How single swaps shape an antibody's fit to a bacterial peptidase

The target is a peptidase from Bacteroidales, and the sequence used here may be just one domain of it.
Target sequence: MFVMAKYLWKVDVVKNAGQLVKGMTVEIIMENTSAKPQAKHIIEAIKNKYGVTVSSCHCTTSNFNFQKLS
Starting antibody, heavy then light variable domain, with residues numbered sequentially along each chain: VH: EVQLQQSGTVLARPGASVKMSCEASGYTFFNFRFHWVKQRPGQGLEWIGAINVAFGTASYIQKFKGKAKLTAVTSTTSVYMELSSLTNEDSAVYYCTLDEGPNSNTYWGQGTLVTVSA VL: EIVLTQSPVTLSVTPGDSVSLSCRASRDVILILHWFQQTSHESPRLLIKYAHIPVSGIPSRFSGSGSGTDFTLSINSVETEDFGMYFCQQELSTTYTFGGGTKLEIK

Structure prediction before any mutation:
Amino acid sequence: MFVMAKYLWKVDVVKNAGQLVKGMTVEIIMENTSAKPQAKHIIEAIKNKYGVTVSSCHCTTSNFNFQKLS
Amino acid sequence: EVQLQQSGTVLARPGASVKMSCEASGYTFFNFRFHWVKQRPGQGLEWIGAINVAFGTASYIQKFKGKAKLTAVTSTTSVYMELSSLTNEDSAVYYCTLDEGPNSNTYWGQGTLVTVSA
Amino acid sequence: EIVLTQSPVTLSVTPGDSVSLSCRASRDVILILHWFQQTSHESPRLLIKYAHIPVSGIPSRFSGSGSGTDFTLSINSVETEDFGMYFCQQELSTTYTFGGGTKLEIK
């Protein structure tokens, strides 16, 4: 009965902050929620794609552009 | 108007190594991840790997681990790929590309021809 | 490694025909599938991102559809400059892959 709803987001870094570099882009899959990605999802995605660890204190909403693709 | 300028044609012998470059210009601050792509004559595209210029971190498809080594120089926005233990299978055009967030376009260099012959 | 299988290998058409090119992924890539064009002697260029989003400046005759494992690039009314190679690419995993390509050639 349970169906996994998947929402694809494109998150672009638009402002340098700590280890965040303007121009970084990640694709994030949010499961069973239509909420936009939070700091923990962004940090994990950046680690996976770019191999760097970003502090949550730099993951304020204004540092990103969020685009829901699904 | 981002431009990627790649280094020139390389003629090499089997067993040697070659190092090629890709330099970006004409952008403001969106240069952080370069990809390298191989294309043998008359054949399709193969993704080799990518490197984050800011941190020098690289990832590779399994086929190219140990064959290709990516490095970057942040101050000049230049990236390099070294191919080792060259064989005839390495003869190809090698492209660098840049794909950045707000600029949804992919920018490609003109390609570097590598010819490996005995 | 995610394998992308493109079909047909070659597609021969007359200018003005409408065509569909297929890309099938070995696993669910959701919408993280892109289409590239490579016409004679040029570097590839990006046409469609995320299965269906055209890149700025791409002619409106190009469109993409599909999700998951089955994707289609459509060209409505092929023009002479469209002949060449078409590749799909996935970026779901940290190791990207391309399909083998479809050659669009004049009949």
Every structure and binding effect described here is computed from models, and none has been tested in the lab.

The first candidate carries heavy Phe32Tyr. It is predicted to perform like the starting design, which stays in place. Position 32 sits in the first heavy-chain loop, CDR-H1, and neither the old phenylalanine nor the new tyrosine holds a steady contact with the target. The swap adds only a hydroxyl to an aromatic ring, so a flat result is unsurprising.

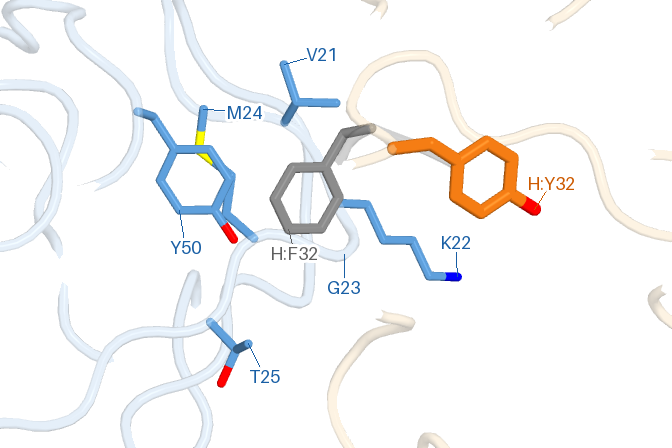
Heavy Phe32Tyr, with the old side chain in gray, the new one in orange and target residues including Val21, Lys22 and Gly23 in blue. Dashes in these pictures mark polar contacts in a single prediction; a bond that most other predictions lack is treated as absent in the text.

Next come two light-chain swaps, Ile53Val/Thr94Asp. Against the target, the pair is predicted to make for a worse binder, and the starting design is kept. In CDR-L2, Ile53 only grazes target Leu69; in CDR-L3, Thr94 rests against target Asn48. Neither replacement is placed with confidence, so the contacts don't explain the loss, and the two swaps can't be separated.

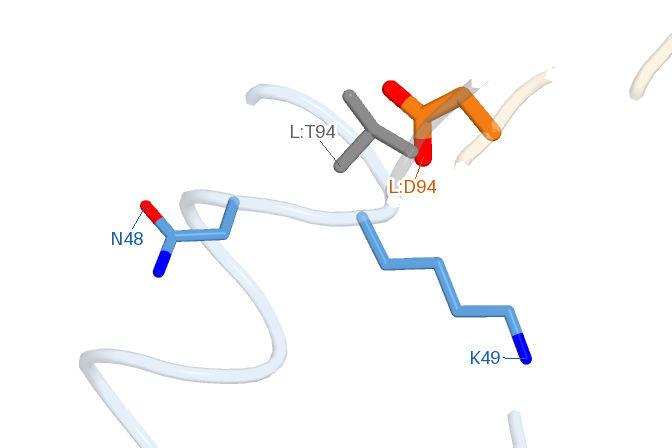
Light Thr94Asp beside target Asn48 and Lys49.

The following candidate pairs heavy Phe55Asn with light Ile32Gln. Given both swaps, the model would expect binding that is much diminished, so the starting design carries on. Heavy Phe55, in CDR-H2, packs against target Val21, Met24 and Val52, while light Ile32, in CDR-L1, packs on target Leu8. Both swaps put a polar side chain where a greasy one met largely nonpolar neighbors, which probably costs packing. Neither new residue has a reliable modeled position, and the share each contributes is unknown.

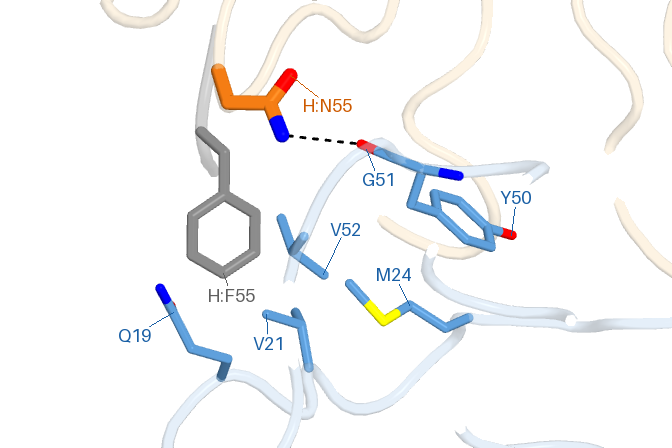
Heavy Phe55Asn near target Val21, Met24 and Val52.

Light Ile30Val is the next swap, again in CDR-L1. Its effect on binding is predicted to be positive, and it becomes the best design so far. The old isoleucine packs on target Ile29, and the slightly smaller valine does the same. Light Leu31 next door now reaches target Leu8 as well. That extra nonpolar contact may help, though the change at position 30 itself is small.

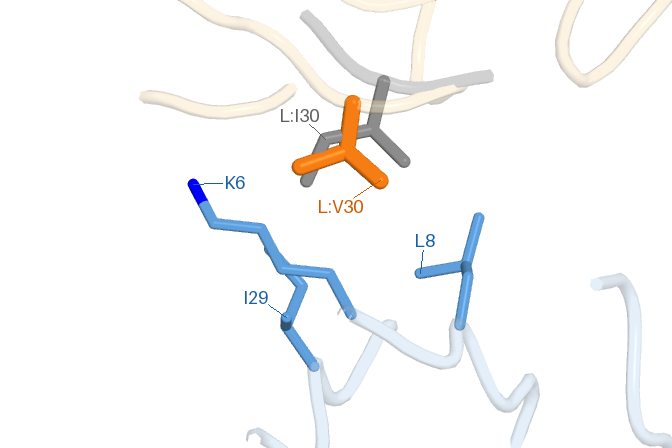
Light Ile30Val with target Lys6, Leu8 and Ile29.

On top of that comes a pair, heavy Thr57Tyr/light Ile32Leu. The model classes it as affinity-enhancing, and it becomes the best design so far. In CDR-H2, the threonine side chain hydrogen-bonds to the backbone of target Tyr50; the tyrosine instead spreads over target Lys49, Tyr50 and Gly51. Light Leu32 keeps the contacts of Ile32 with target Leu8 and Glu27. Light Val30 gains target Lys6, while light Leu31 lets go of Leu8. The larger aromatic surface at heavy 57 is a plausible source of the gain, but the swaps were not tried apart.

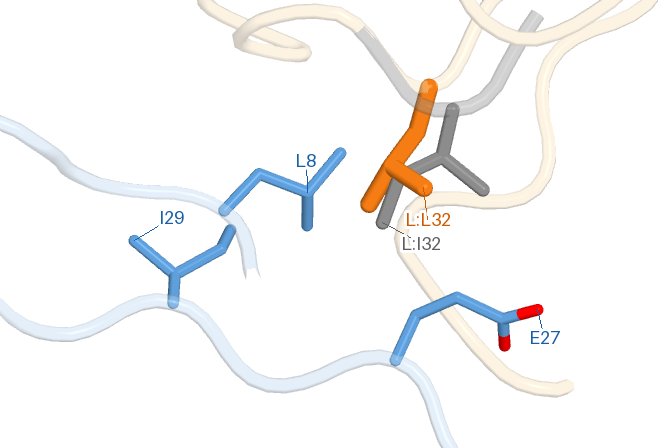
Light Ile32Leu facing target Leu8, Glu27 and Ile29.

Now heavy Arg33Trp, in CDR-H1. Relative to the best design so far, it is predicted to be strongly detrimental to binding, and it is not carried forward. Arg33 lies along target Lys49 and Tyr50, even though its positive charge sits close to that of Lys49. Removing the like charge might look helpful, but tryptophan can't be placed confidently here. Its bulky, rigid ring system may simply suit this spot less well than arginine's flexible chain.

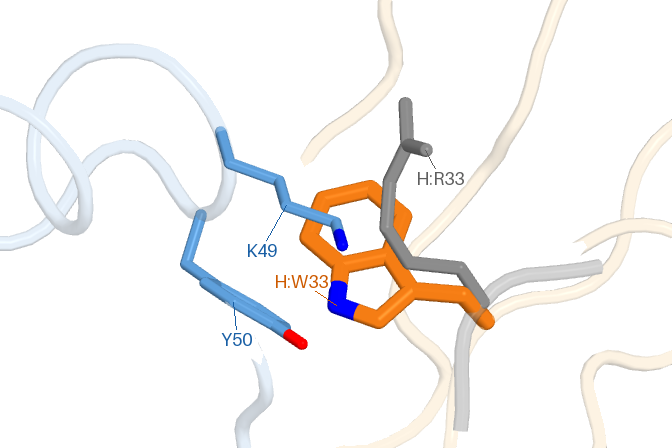
Heavy Arg33Trp laid onto the earlier design's pose, beside target Lys49 and Tyr50.

The next candidate returns to CDR-L1 with light Val30Ala. It is predicted to underperform the best design so far by a wide margin, and is dropped. Val30 packs on target Lys6 and Ile29. Alanine is still nonpolar but smaller, and its position is uncertain in the model. The likeliest reading is that too little side chain remains to fill the contact.

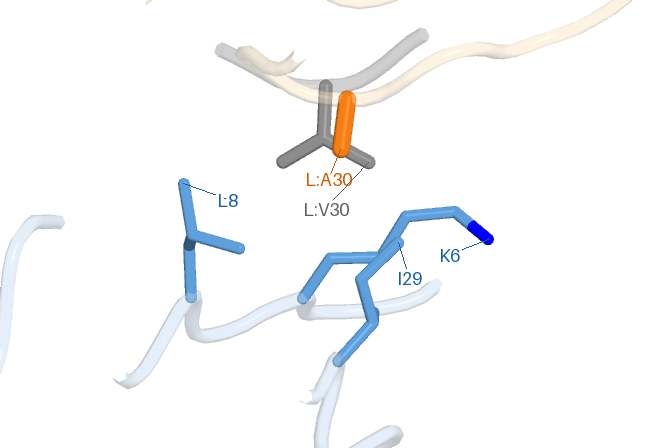
Light Val30Ala near target Lys6, Leu8 and Ile29.

Two light-chain swaps follow together, Leu32Ser/Tyr50Phe. Against the target they are predicted to make for a much worse binder, so the best design stays put. Ser32 trades packing on target Leu8 and Glu27 for a hydrogen bond to Glu27. Phe50, in CDR-L2, loses the tyrosine's hydrogen bond to Glu27 but keeps its packing on target Lys10, Glu27 and Leu69, and adds Leu8. Several neighbors pick up contacts too, which evidently don't compensate. Lost nonpolar surface at 32 and the missing hydroxyl at 50 are both candidate causes, and this pair can't rank them.

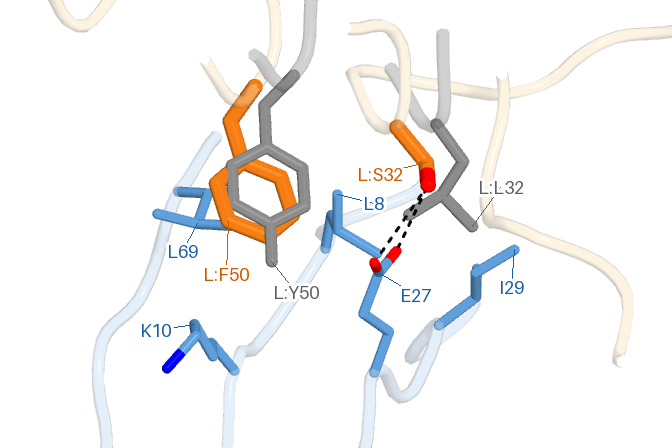
Light Leu32Ser and Tyr50Phe around target Leu8, Lys10, Glu27, Ile29 and Leu69.

Heavy Gly101Tyr moves attention to CDR-H3. Given this swap, the model would expect binding that is essentially unaltered, and the best design is retained. Glycine makes only marginal contact with target Lys10 and Thr25. Tyrosine does far more: it packs on target Asp12, Lys22 and Gly23, and its side chain hydrogen-bonds to the backbone of Val13. Yet heavy Pro102 gives up its packing on Gly23, which may offset part of the gain. More contacts need not mean tighter predicted binding.

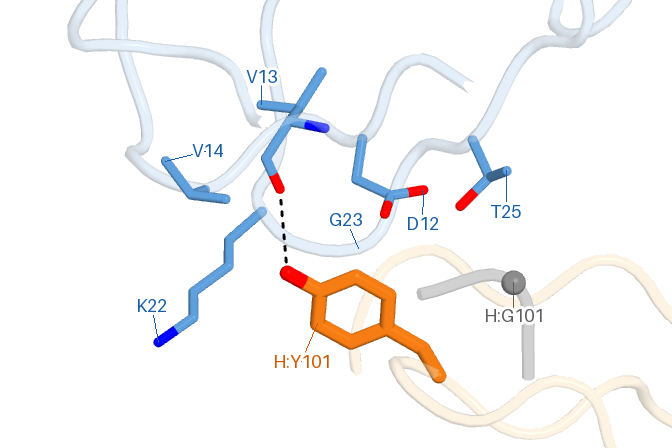
Heavy Gly101Tyr, with the old binder laid onto the new pose, near target Asp12, Val13, Lys22 and Gly23.

Light Val30Asn tests a polar side chain in CDR-L1. The effect on binding is predicted to be negative, and the swap is left behind. Asparagine still packs on target Ile29 but loses Lys6. It is close to valine in size, so its polarity against a nonpolar isoleucine is the likelier problem.

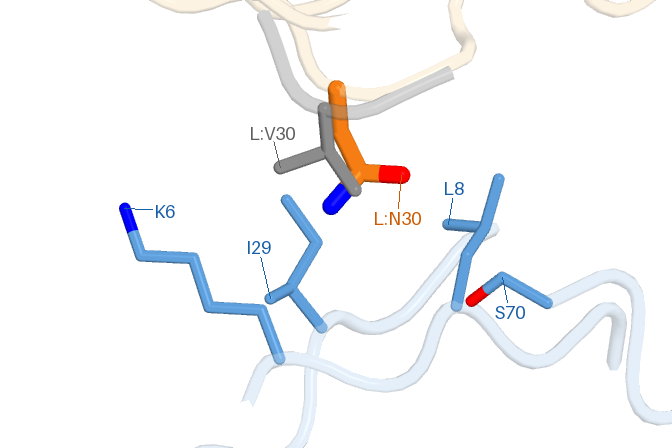
Light Val30Asn with target Lys6, Leu8, Ile29 and Ser70.

Another pair spans both chains: heavy Asn52Lys/light Tyr50Met. The model classes it as strongly affinity-reducing, and the best design is unchanged. Heavy Asn52, in CDR-H2, packs on target Tyr50; light Tyr50 packs on target Lys10, Glu27 and Leu69 and hydrogen-bonds to Glu27. Methionine can't replace that hydrogen bond, a possible part of the loss. Neither new side chain is confidently placed, so the blame can't be divided.

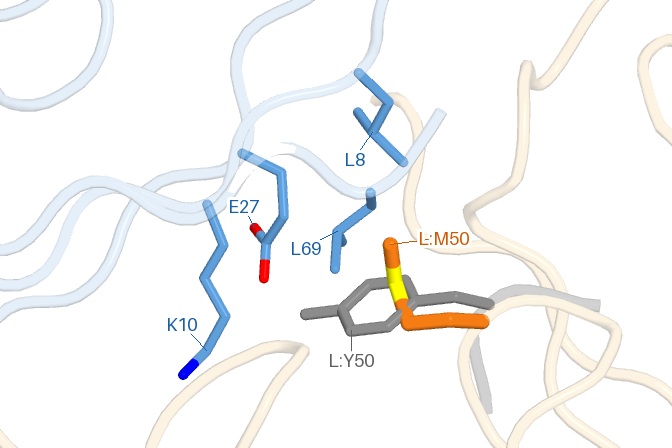
Light Tyr50Met laid onto the earlier design's pose, near target Leu8, Lys10, Glu27 and Leu69.

Light Val30Tyr takes the same CDR-L1 position to a large aromatic. It is likely, by prediction, to be highly detrimental to binding the target, and is not kept. Curiously, tyrosine still packs on target Lys6 and Ile29, just as valine does. What disappears is light Thr94's contact with target Asn48, some distance along the chain. The extra bulk may disturb how the light chain settles.

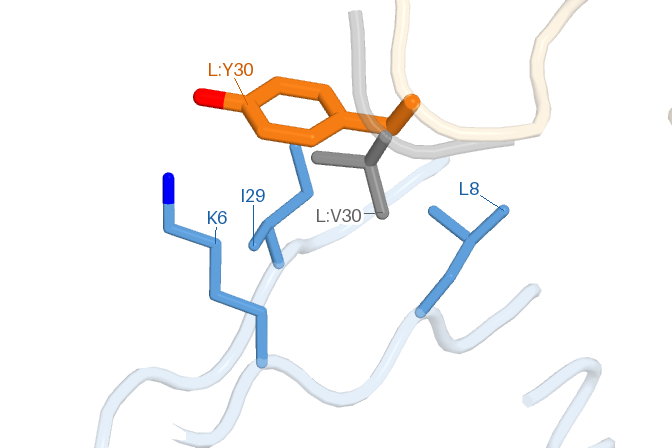
Light Val30Tyr beside target Lys6, Leu8 and Ile29.

Next is a heavy-chain pair, Asn31Ser/Ser104Asp. The candidate is predicted to outperform the best design so far, and takes its place. In CDR-H1, Asn31 packs on target Val21; Ser31 packs on Val21, Gly23 and Met24, and its side chain hydrogen-bonds to the backbones of Lys22 and Met24. In CDR-H3, Ser104 hardly meets target Lys10, whereas Asp104 forms a salt bridge with it. Opposite charges pairing at Lys10 fit the gain well, but so do the new contacts of Ser31, and the two were not separated.

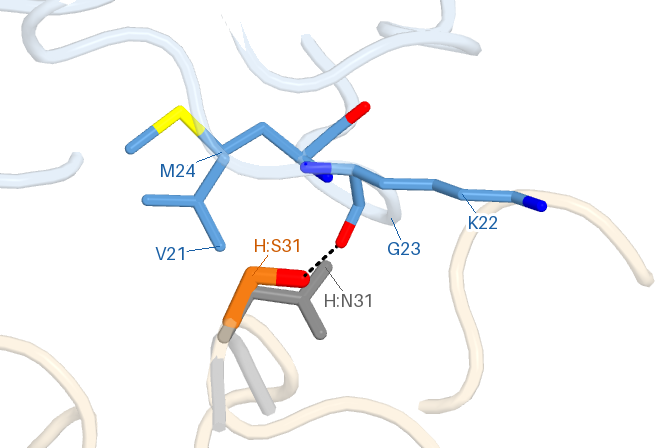
Heavy Asn31Ser with target Val21, Lys22, Gly23 and Met24.

Heavy Asn52Ala/Asn103Thr builds on that design. Against the target, it is predicted to make for an unchanged binder, so nothing is carried forward. Asn52's side chain hydrogen-bonds to the backbone of target Tyr50; alanine loses that bond but still packs on Tyr50. In CDR-H3, Asn103 has only a fleeting contact with Lys10, and Thr103 has none that lasts. The lost hydrogen bond appears to matter little, unless the second swap masks its cost.

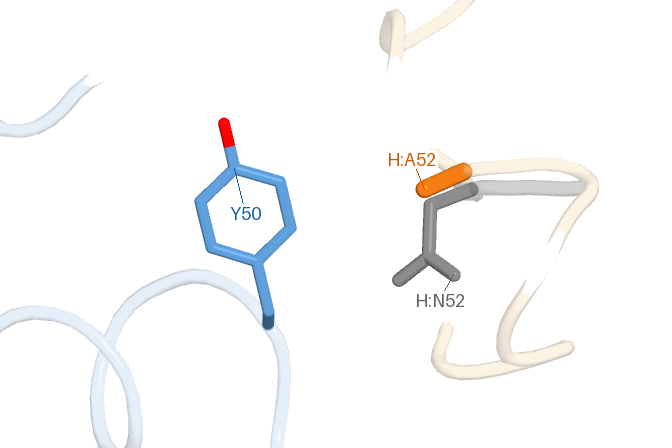
Heavy Asn52Ala at target Tyr50.

The next pair is heavy Pro102Arg/light Tyr50Lys. Given these, the model would expect binding that is greatly diminished, and the best design holds. Pro102 packs on target Asp12 and Gly23, and its backbone hydrogen-bonds to Lys10. Light Tyr50 also touches Lys10. Both swaps bring positive charge near that lysine, so repulsion is a reasonable suspicion, though neither new residue has a dependable pose.

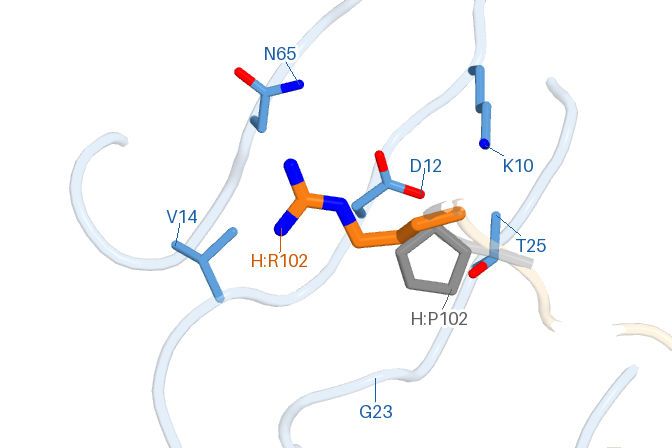
Heavy Pro102Arg near target Lys10, Asp12 and Gly23.

Light Leu92Phe/Thr94Arg changes two CDR-L3 residues. The predicted effect on binding is neutral, and the best design stays. Phe92 packs on target Ile29, which Leu92 only brushes, and Arg94 adds a hydrogen bond to Asn48 while still packing there. Why these additions bring no gain isn't clear from the contacts.

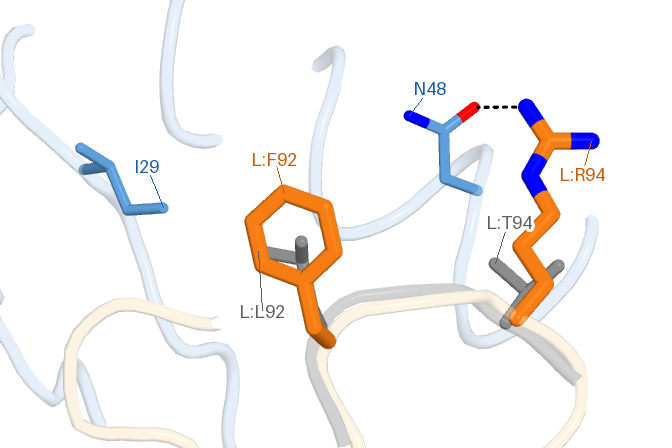
Light Leu92Phe and Thr94Arg with target Ile29 and Asn48.

Light His52Lys/Thr94Arg pairs that same arginine with a CDR-L2 swap. The model classes it as affinity-neutral, and the best design is again retained. His52 has a slight contact with target Leu69 that lysine doesn't hold, while Arg94 packs on Asn48 much as threonine does. With so little changed at the interface, a flat result makes sense.

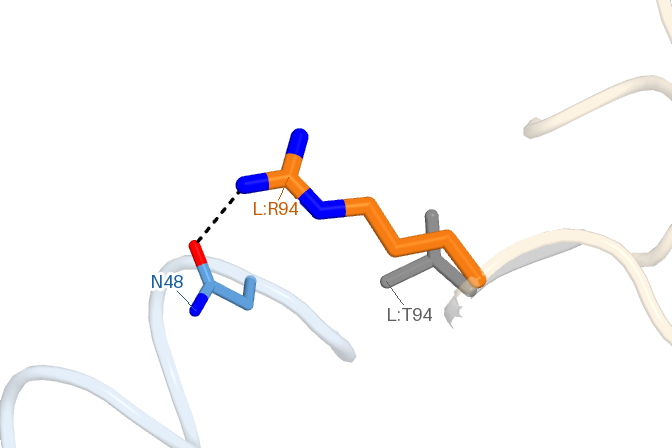
Light Thr94Arg at target Asn48.

The overall best is therefore the design completed by heavy Asn31Ser/Ser104Asp, which also carries heavy Thr57Tyr and light Ile30Val and Ile32Leu. It is predicted to bind far better than the starting antibody.
Final design: VH: EVQLQQSGTVLARPGASVKMSCEASGYTFFSFRFHWVKQRPGQGLEWIGAINVAFGYASYIQKFKGKAKLTAVTSTTSVYMELSSLTNEDSAVYYCTLDEGPNDNTYWGQGTLVTVSA VL: EIVLTQSPVTLSVTPGDSVSLSCRASRDVVLLLHWFQQTSHESPRLLIKYAHIPVSGIPSRFSGSGSGTDFTLSINSVETEDFGMYFCQQELSTTYTFGGGTKLEIK

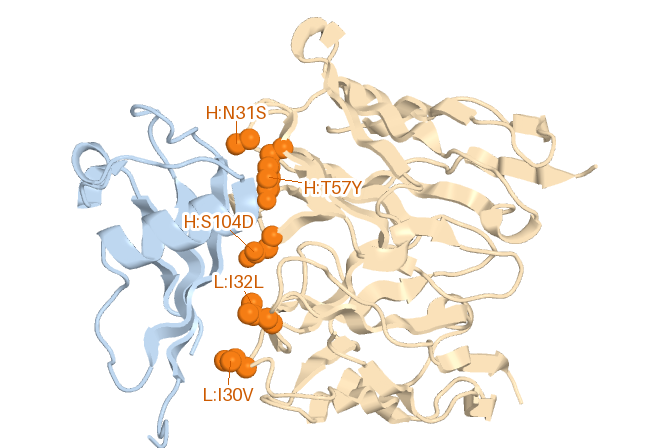
The whole final complex, with the target in pale blue, the binder in pale orange and the side chains that differ from the start as orange spheres.

What does this target want from a binder? The clearest answer is at light 30, facing Ile29. The predictions favor a mid-sized, branched nonpolar side chain: valine beats isoleucine, while alanine, asparagine and tyrosine all fall behind. Light 32, near Leu8, seems to want a nonpolar residue too, since both candidates with polar ones fare badly, though always alongside another swap. Light Tyr50, which packs and hydrogen-bonds at Glu27, is best left alone: phenylalanine, methionine and lysine each appear in a much weaker pair.

On the heavy chain, the predictions favor keeping Arg33 over tryptophan, and probably Phe55 against its nonpolar pocket and Pro102 beside Lys10. Tyrosine at 57, serine at 31 and aspartate at 104 all arrive in improved pairs, so their individual worth is unproven. An acidic residue facing Lys10 is sensible chemistry; added positive charge nearby looks risky. Heavy 32 and 101 tolerate tyrosine, and light 94 accepts arginine without benefit. Above all, avoid shrinking, swelling or polarizing the light 30 contact, and don't count on extra contacts alone to improve binding.